The starting design is a nanobody modelled against a DUF6894 domain-containing protein from Methylobacterium.

Target: MPLFYFHLHALSKLRQDEIGLELDSVEAAYLAAYHSVPGVAAELVREGLDPSQFKYVITNAKDRHLMTLPFSEALGAKVR

Starting nanobody: EVQLVESGGGLVQAGGSLRLSCVASGITSDDFPLAWYRQPPGNERDWVATIIFRFPGYADSVKGRFTVSRDNAKNTLYLQMNSLEPEDTATYYCWDLDNDIWGQGTLVTVSS

Modelled complex:
């Protein structure tokens, strides 16, 4: 299964994902990132940070950029 | 086998608009994830936009000016490029994220 990395970006801050996650597809990686956002946002709030300033940058094992997921979109949008 | 063919590139004046097309063949799913990359002259390929399911994502440099969309009936990915700048000059490539397949590219030249 391919490895996907979920790097956390805000302005000049980068929290690089050095571990990755094996998932079936890029669709699965996007959904995993989306579902993780509320928990990660709560941790950011506890650190005194604004979650709306953060986004995931999703890459593959070759460090190619696959997609971004802004936390503001994941937290504010209702996906039916 | 998935194959991707880009078209719609050309010469355009700064401030102008272009629409690129990427026609995909060999796709068996309507929600096939596709992306646009671009390679400016003498530089590496840079991510431009991706669409997964119906959700688009954009590089900061193009957000608000470029729109990615998909017509599943035609298996075609579009990139609508507005307010073009000379810095947008590049060969634009379509990329199938799951199969790691690239198109041949289409050249966009934005003159000042």
């Amino acid at each position: 299964m391919p490895l996907f990395y979920f790097h956390l970006h805000a302005l000049s801050k980068l929290r690089q994902d050095e571990i990755g996650l094996e998932l079936d597809s890029v669709e699965a990686a996007y959904l995993a990132a989306y579902h993780s956002v509320p928990g990660v946002a709560a941790e950011l709030v506890r650190e005194g940070l604004d979650p709306s300033q953060f986004k995931y940058v999703i890459t593959n094992a070759k460090d190619r950029h696959l997609m971004t997921l802004p936390f503001s979109e994941a937290l504010g949008a209702k996906v039916r | 086998e998935v194959q991707l063919v880009e078209s719609g590139g050309g010469l355009v004046q700064a401030g102008g608009s272009l629409r690129l097309s990427c026609v995909a063949s060999g796709i068996t799913s309507d929600d096939f994830p596709l992306a646009w990359y671009r390679q400016p002259p003498g530089n590496e390929r840079d991510w431009v936009a991706t669409i997964i399911f119906r959700f688009p994502g954009y590089a900061d440099s193009v957000k608000g000016r470029f729109t990615v969309s998909r017509d599943n009936a035609k298996n075609t990915l579009y990139l609508q490029m507005n307010s073009l700048e000379p810095e947008d000059t590049a060969t634009y490539y379509c990329w199938d994220l799951d199969n790691d397949i690239w198109g041949q590219g289409t050249l966009v030249t934005v003159s000042s």

Numbering runs sequentially along each chain rather than following an antibody scheme. Every structure and outcome here is a computed prediction, with no experiment behind it.

The nanobody sits across a helix and a neighboring strand. Its CDR1 and CDR2 loops cover the target's helical Val26, Glu27 and Tyr30, while framework Trp47 and CDR2 Thr50 lie along the target's Leu66 to Thr68. CDR3 reaches from target Val26 to a loop bearing Lys62 and Arg64. Each new design is made from, and compared with, the best so far, called the template.

### Design 1

This design puts valine in place of Thr50, which hydrogen-bonds to the target's Leu66 backbone, and tyrosine in place of Asp100, which forms salt bridges with target Lys62 and Arg64. The calculation strongly disfavors it and finds no reliable pose. Valine has threonine's shape without its hydroxyl, and tyrosine is uncharged, so either could remove a polar anchor.

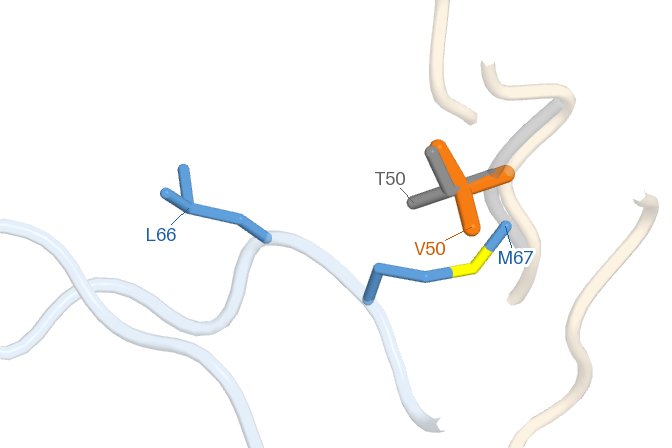
Valine in place of Thr50, overlaid on the template's pose near target Leu66 and Met67, with the old side chain gray, the new one orange and target residues blue. Here and below, any dashes link polar atoms that lie close in one sampled model; the text follows the consensus of the predictions, so the two can differ.

### Design 2

Glycine goes in place of Phe53, glutamate in place of Asp98 and proline in place of Asp100. On the target, these touch Glu27 and Leu31, the Val26 backbone, and Lys62 and Arg64, respectively. The result is heavily disfavored, with no dependable placement. Lost packing, lost charge or a constrained CDR3 could each be responsible.

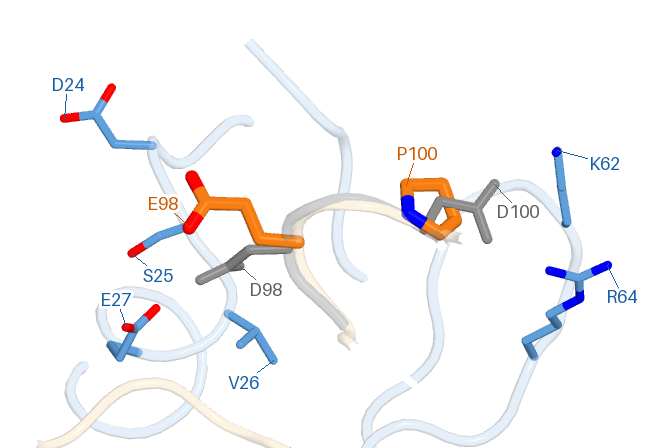
Glutamate at 98 and proline at 100, overlaid on the template's pose near target Val26, Glu27, Lys62 and Arg64.

### Design 3

CDR2 gets leucine in place of Ile52, which rests on target Glu27, Tyr30 and Met67, and histidine in place of Phe53, which meets target Glu27 and Leu31. The calculation disfavors the pair. Leu52 trades target Glu27 for Val26, and His53 only grazes Glu27. The binder's Pro33 and Asp98 also lose their hold on the helix, suggesting a shifted fit.

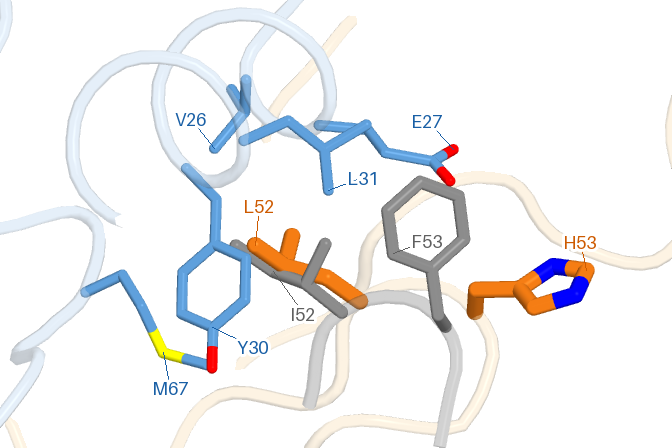
Leucine at 52 and histidine at 53, with target Val26, Glu27, Tyr30, Leu31 and Met67.

### Design 4

Here we have valine in place of Pro33, which lies against target Val26 and Glu27, and glutamine in place of Asp100, the partner of target Lys62 and Arg64. This is strongly disfavored, and no clear pose emerges. Proline may shape CDR1, and neutral glutamine cannot form salt bridges.

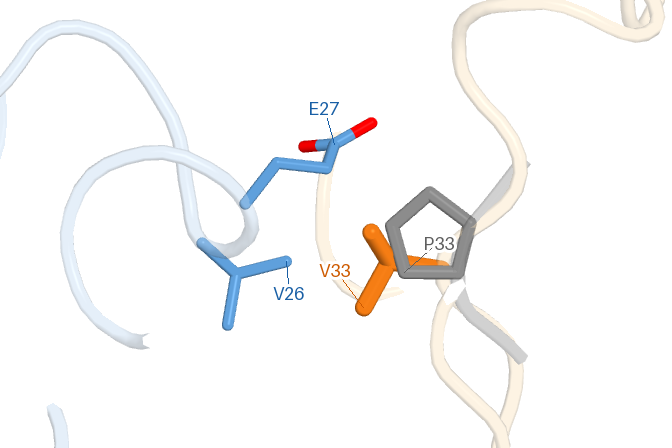
Valine at 33, overlaid on the template's pose beside target Val26 and Glu27.

### Design 5

The mutations are asparagine in place of Ile52, valine in place of Pro56 and methionine in place of Asp98. Ile52 covers target Glu27, Tyr30 and Met67, Pro56 brushes Met67, and Asp98 bonds to the target's Val26 backbone. The calculation strongly disfavors them, leaving the pose uncertain. A polar amide plausibly suits the greasy patch poorly, and methionine lacks aspartate's hydrogen-bonding group.

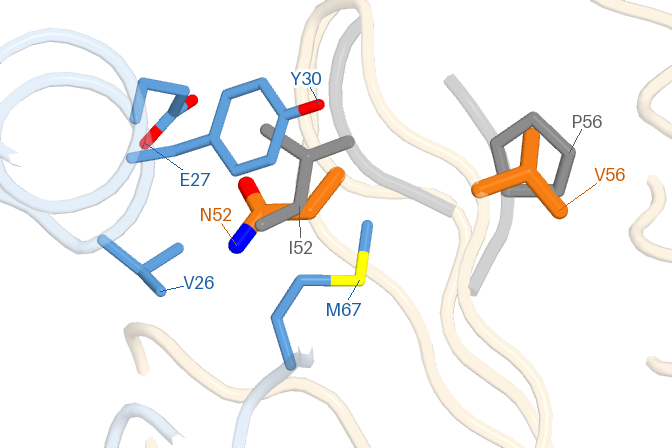
Asparagine at 52 and valine at 56, overlaid on the template's pose near target Val26, Glu27, Tyr30 and Met67.

### Design 6

This one has histidine in place of Phe55, aspartate in place of Trp95 and isoleucine in place of Leu97. On the target, the old residues contact Tyr30, Arg64 and Leu66, and Val26 and Leu66, respectively. The calculation favors it, and all three mutations enter the template.

His55 and Ile97 keep their predecessors' partners. Asp95 forms a salt bridge with target Arg64, which the binder's Tyr37 now also contacts and hydrogen-bonds, while Asp100 loses target Lys62. Better polar pairing around the arginine may help, but no mutation is tested alone.

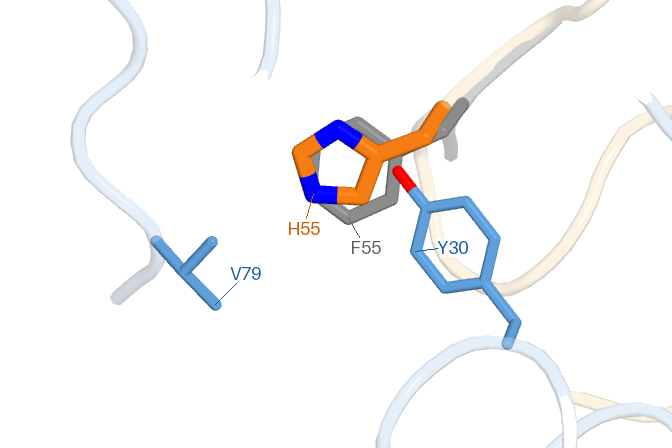
Histidine in place of Phe55, with target Tyr30 and Val79.

### Design 7

Lysine goes in place of Pro33, arginine in place of Ile52 and tyrosine in place of Asp100. The first two both touch target Val26 and Glu27, and the third pairs with target Arg64. The combination is strongly disfavored and yields no trustworthy pose. Despite the acid nearby, long charged side chains may fit badly against the target's valine.

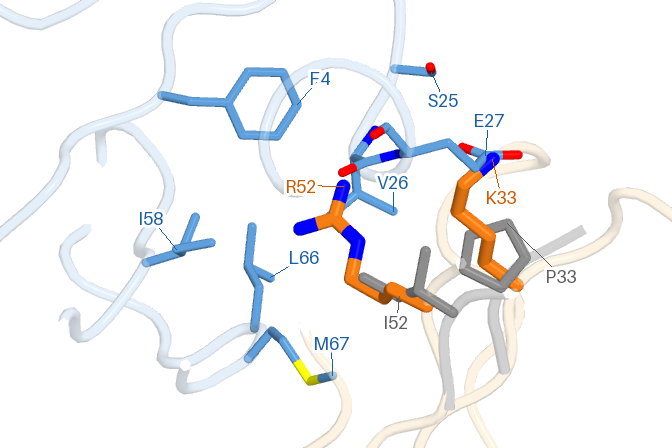
Arginine at 52 and lysine at 33, overlaid on the template's pose near target Val26, Glu27 and Met67.

### Design 8

We now have valine in place of Thr50, threonine in place of His55 and serine in place of Asp95. These positions supply the bond to the target's Leu66 backbone, packing on its Tyr30 and a salt bridge to its Arg64. Strongly disfavored by the calculation, the design has no settled pose. Removing a hydroxyl, a ring and a charge together probably weakens several anchors.

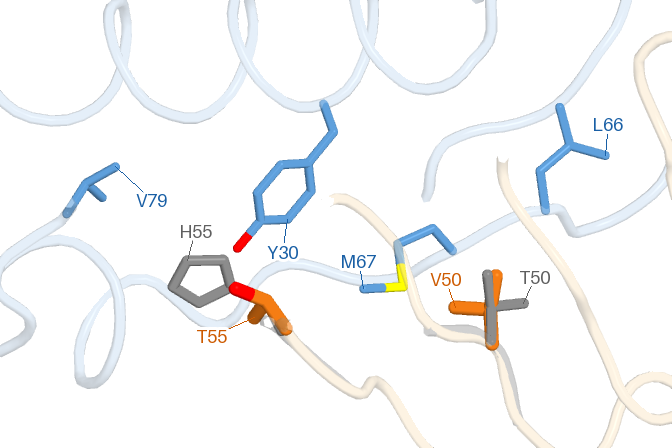
Threonine at 55 and valine at 50, overlaid on the template's pose near target Tyr30, Leu66 and Met67.

### Design 9

This design carries tryptophan in place of Phe32, which grazes target Glu27, and valine in place of Ile97, which touches target Val26 and Leu66. The calculation is essentially indifferent, so the template stays. Trp32 makes no consistent contact and Val97 keeps only Val26. Position 32 seems peripheral, and a slightly smaller hydrophobe at 97 appears tolerable here.

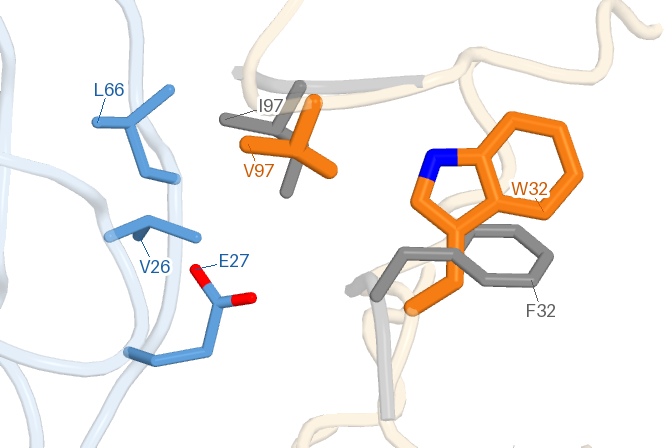
Valine at 97 and tryptophan at 32, with target Val26, Glu27 and Leu66.

### Design 10

CDR2 takes leucine in place of Ile52, alanine in place of Gly57 and asparagine in place of Tyr58. Ile52 spans target Val26, Glu27, Tyr30 and Met67, while the others skim the target strand around Thr68. The design is disfavored. Leu52 keeps the same partners, Ala57 rests on target Met67 and Asn58 makes no lasting contact. These contacts don't explain the drop, although both leucine designs at 52 fare worse.

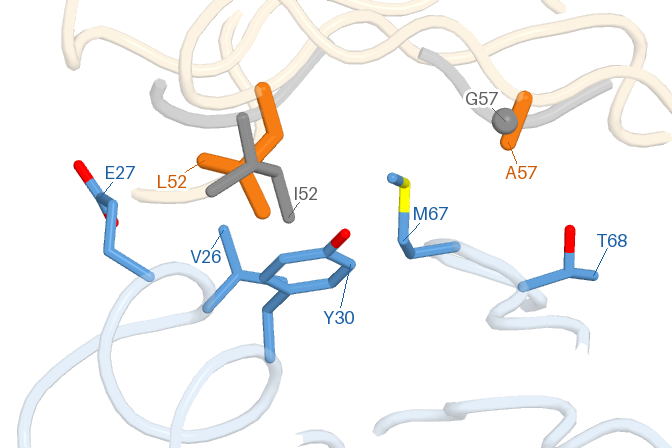
Leucine at 52 and alanine at 57, with target Val26, Glu27, Tyr30, Met67 and Thr68.

### Design 11

Valine goes in place of Thr50, the partner of the target's Leu66 backbone, with glutamate in place of Asp95 and asparagine in place of Asp100, both paired with target Arg64. The calculation strongly disfavors this and cannot place it with confidence. Every design with Val50 has fared this way, which points to the hydroxyl, though other mutations always accompany it.

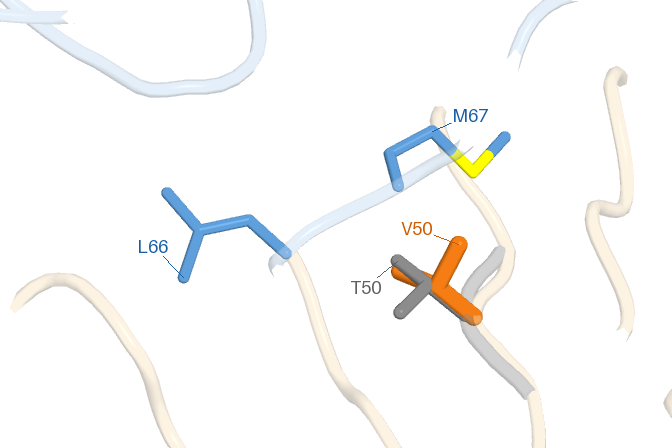
Valine at 50, overlaid on the template's pose beside target Leu66 and Met67.

### Design 12

The mutations are leucine in place of Pro33, methionine in place of Phe53 and valine in place of Ile97. On the target, Pro33 touches Val26 and Glu27, Phe53 touches Glu27, Tyr30 and Leu31, and Ile97 touches Val26 and Leu66. The outcome is strongly disfavored, though a pose remains. Leu33 and Met53 both lose target Glu27, while Val97 and Ile52 lose target Val26, suggesting a looser grip on the helix.

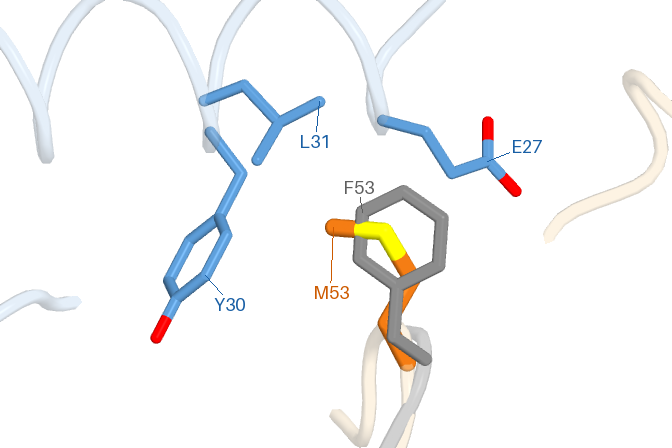
Methionine at 53, with target Glu27, Tyr30 and Leu31.

### Design 13

Tyrosine goes in place of Phe32, which skims target Glu27, and in place of Asp98, which lies on target Ser25 and Val26 and bonds to the latter's backbone. The calculation heavily disfavors the pair, with no credible pose. Since position 32 accepted tryptophan, suspicion falls on 98. Aspartate there may cap the helix's exposed backbone NH groups, outweighing repulsion from target Glu27.

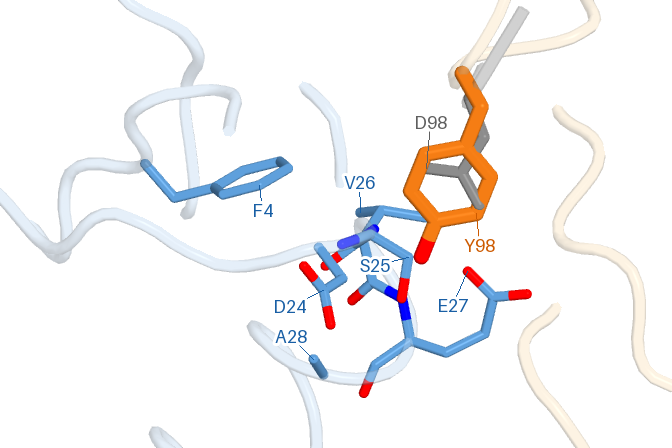
Tyrosine at 98, overlaid on the template's pose near target Ser25, Val26 and Glu27.

### Design 14

This design has lysine in place of Pro33, tyrosine in place of Asp95 and tryptophan in place of Ile97. Pro33 and Ile97 flank target Val26, and Asp95 pairs with target Arg64. It is strongly disfavored, and its placement is unresolved. Two larger side chains may crowd the valine.

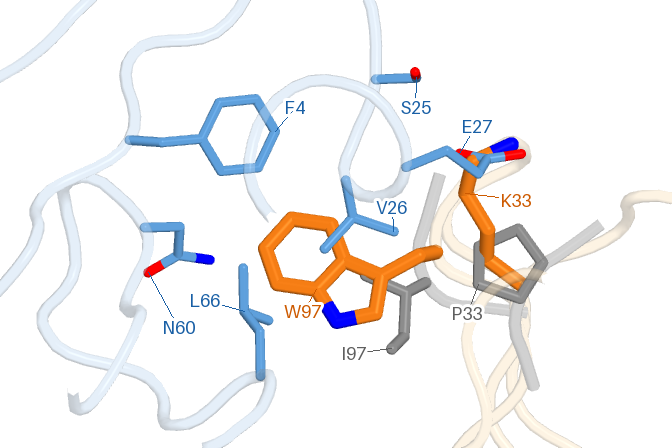
Tryptophan at 97 and lysine at 33, overlaid on the template's pose near target Val26, Glu27 and Leu66.

### Design 15

Next comes isoleucine in place of His55, which lies on target Tyr30, and lysine in place of Ile97, between target Val26 and Leu66. The calculation strongly disfavors both together and gives no reliable pose. Lysine would put a charge between hydrophobes, and isoleucine offers the tyrosine no ring.

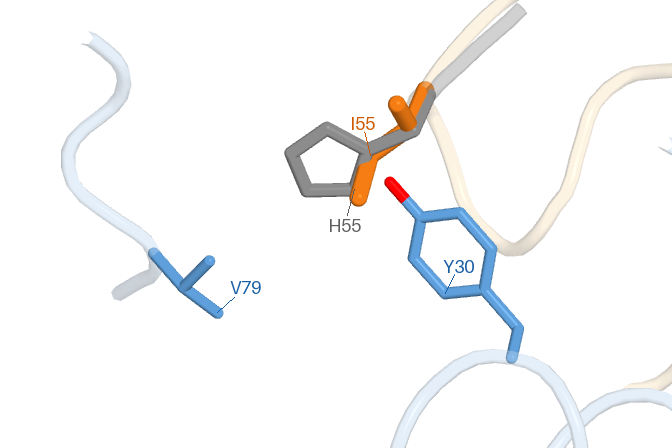
Isoleucine at 55, overlaid on the template's pose near target Tyr30 and Val79.

### Design 16

Lysine goes in place of Phe53, which covers target Glu27, Tyr30 and Leu31, and tryptophan in place of Asp95, the partner of target Arg64. This design is favored and becomes the template.

Lys53 lies along target Glu27 and forms a salt bridge with it. Trp95, the starting residue, again rests on target Arg64 and Leu66, and Thr50 regains its packing on that leucine, while Tyr37 loses Arg64 and Pro33 loses Glu27. Matching the glutamate's charge is a plausible gain, but restored packing could contribute too.

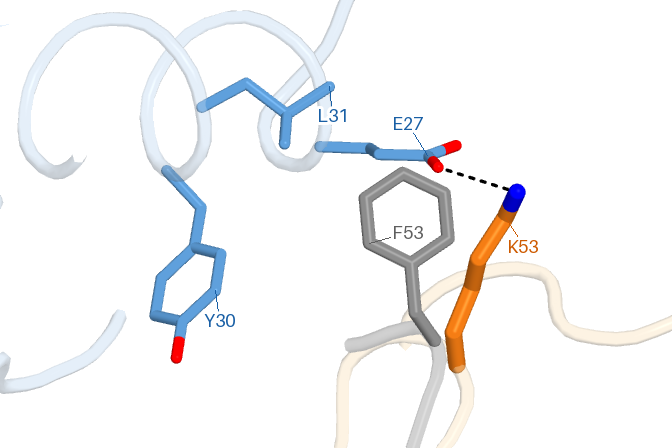
Lysine at 53, with target Glu27, Tyr30 and Leu31.

### Design 17

The mutations are proline in place of Thr50, which sits on target Leu66 and Met67 and bonds to their strand, and phenylalanine in place of Tyr58, which brushes target Thr68. The calculation strongly disfavors them, and no firm pose results. Proline is the likelier cause, since it removes the hydroxyl and could distort the binder's own strand.

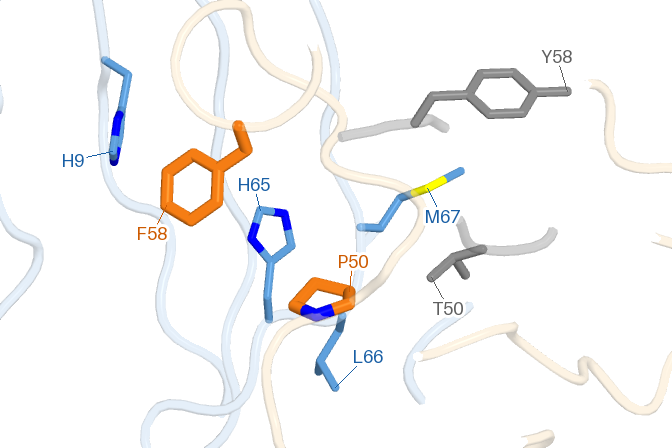
Phenylalanine at 58 and proline at 50, overlaid on the template's pose near target His65, Leu66 and Met67.

### Design 18

Here it is leucine in place of Pro33, arginine in place of Trp95 and serine in place of Asp98. Pro33 and Asp98 engage target Val26, and Trp95 lies on target Arg64 and Leu66. The set is strongly disfavored, without a convincing pose. Arg95 would face a like charge, and serine may cap the helix less well.

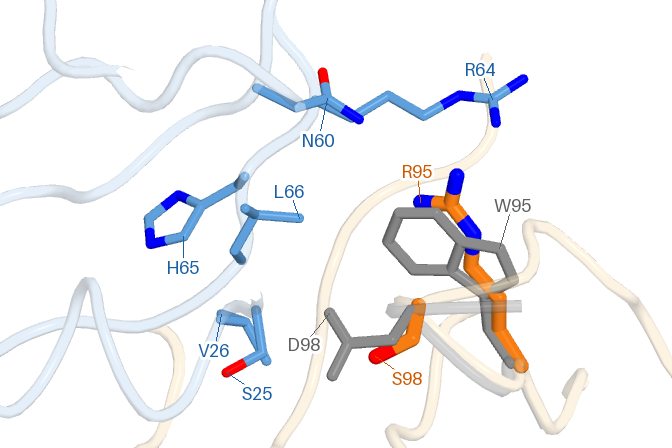
Arginine at 95 and serine at 98, overlaid on the template's pose near target Ser25, Val26, Arg64 and Leu66.

### What the predictions favor

The best overall is design 16, which the calculation strongly favors over the start, with moderate confidence in its interface. It differs from the start by Lys53, His55 and Ile97.

Final nanobody: EVQLVESGGGLVQAGGSLRLSCVASGITSDDFPLAWYRQPPGNERDWVATIIKRHPGYADSVKGRFTVSRDNAKNTLYLQMNSLEPEDTATYYCWDIDNDIWGQGTLVTVSS

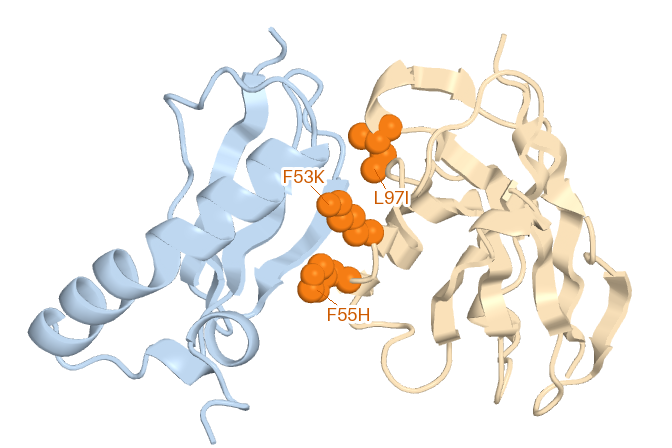
The final complex, with the target pale blue, the binder pale orange and side chains that differ from the start as orange spheres.

On the target's helix, the predictions favor compact hydrophobes around Val26 (binder Pro33, Ile52 and Ile97), a ring at 55 against Tyr30, lysine at 53 opposite Glu27, and aspartate at 98 for the backbone. Along the target's strand, they favor Thr50 bonding to the Leu66 backbone. Binder Tyr37, Trp47 and Asp60, the last paired with target Lys55, also contribute contacts but were never varied. Target Arg64 is best served by Asp100, with either tryptophan or aspartate at 95.

The things to avoid are bulk or charge at 33, 52 and 97, a positive residue facing target Arg64, and loss of Thr50, Asp98 or Asp100. Because mutations always came in groups, each of these preferences is an inference.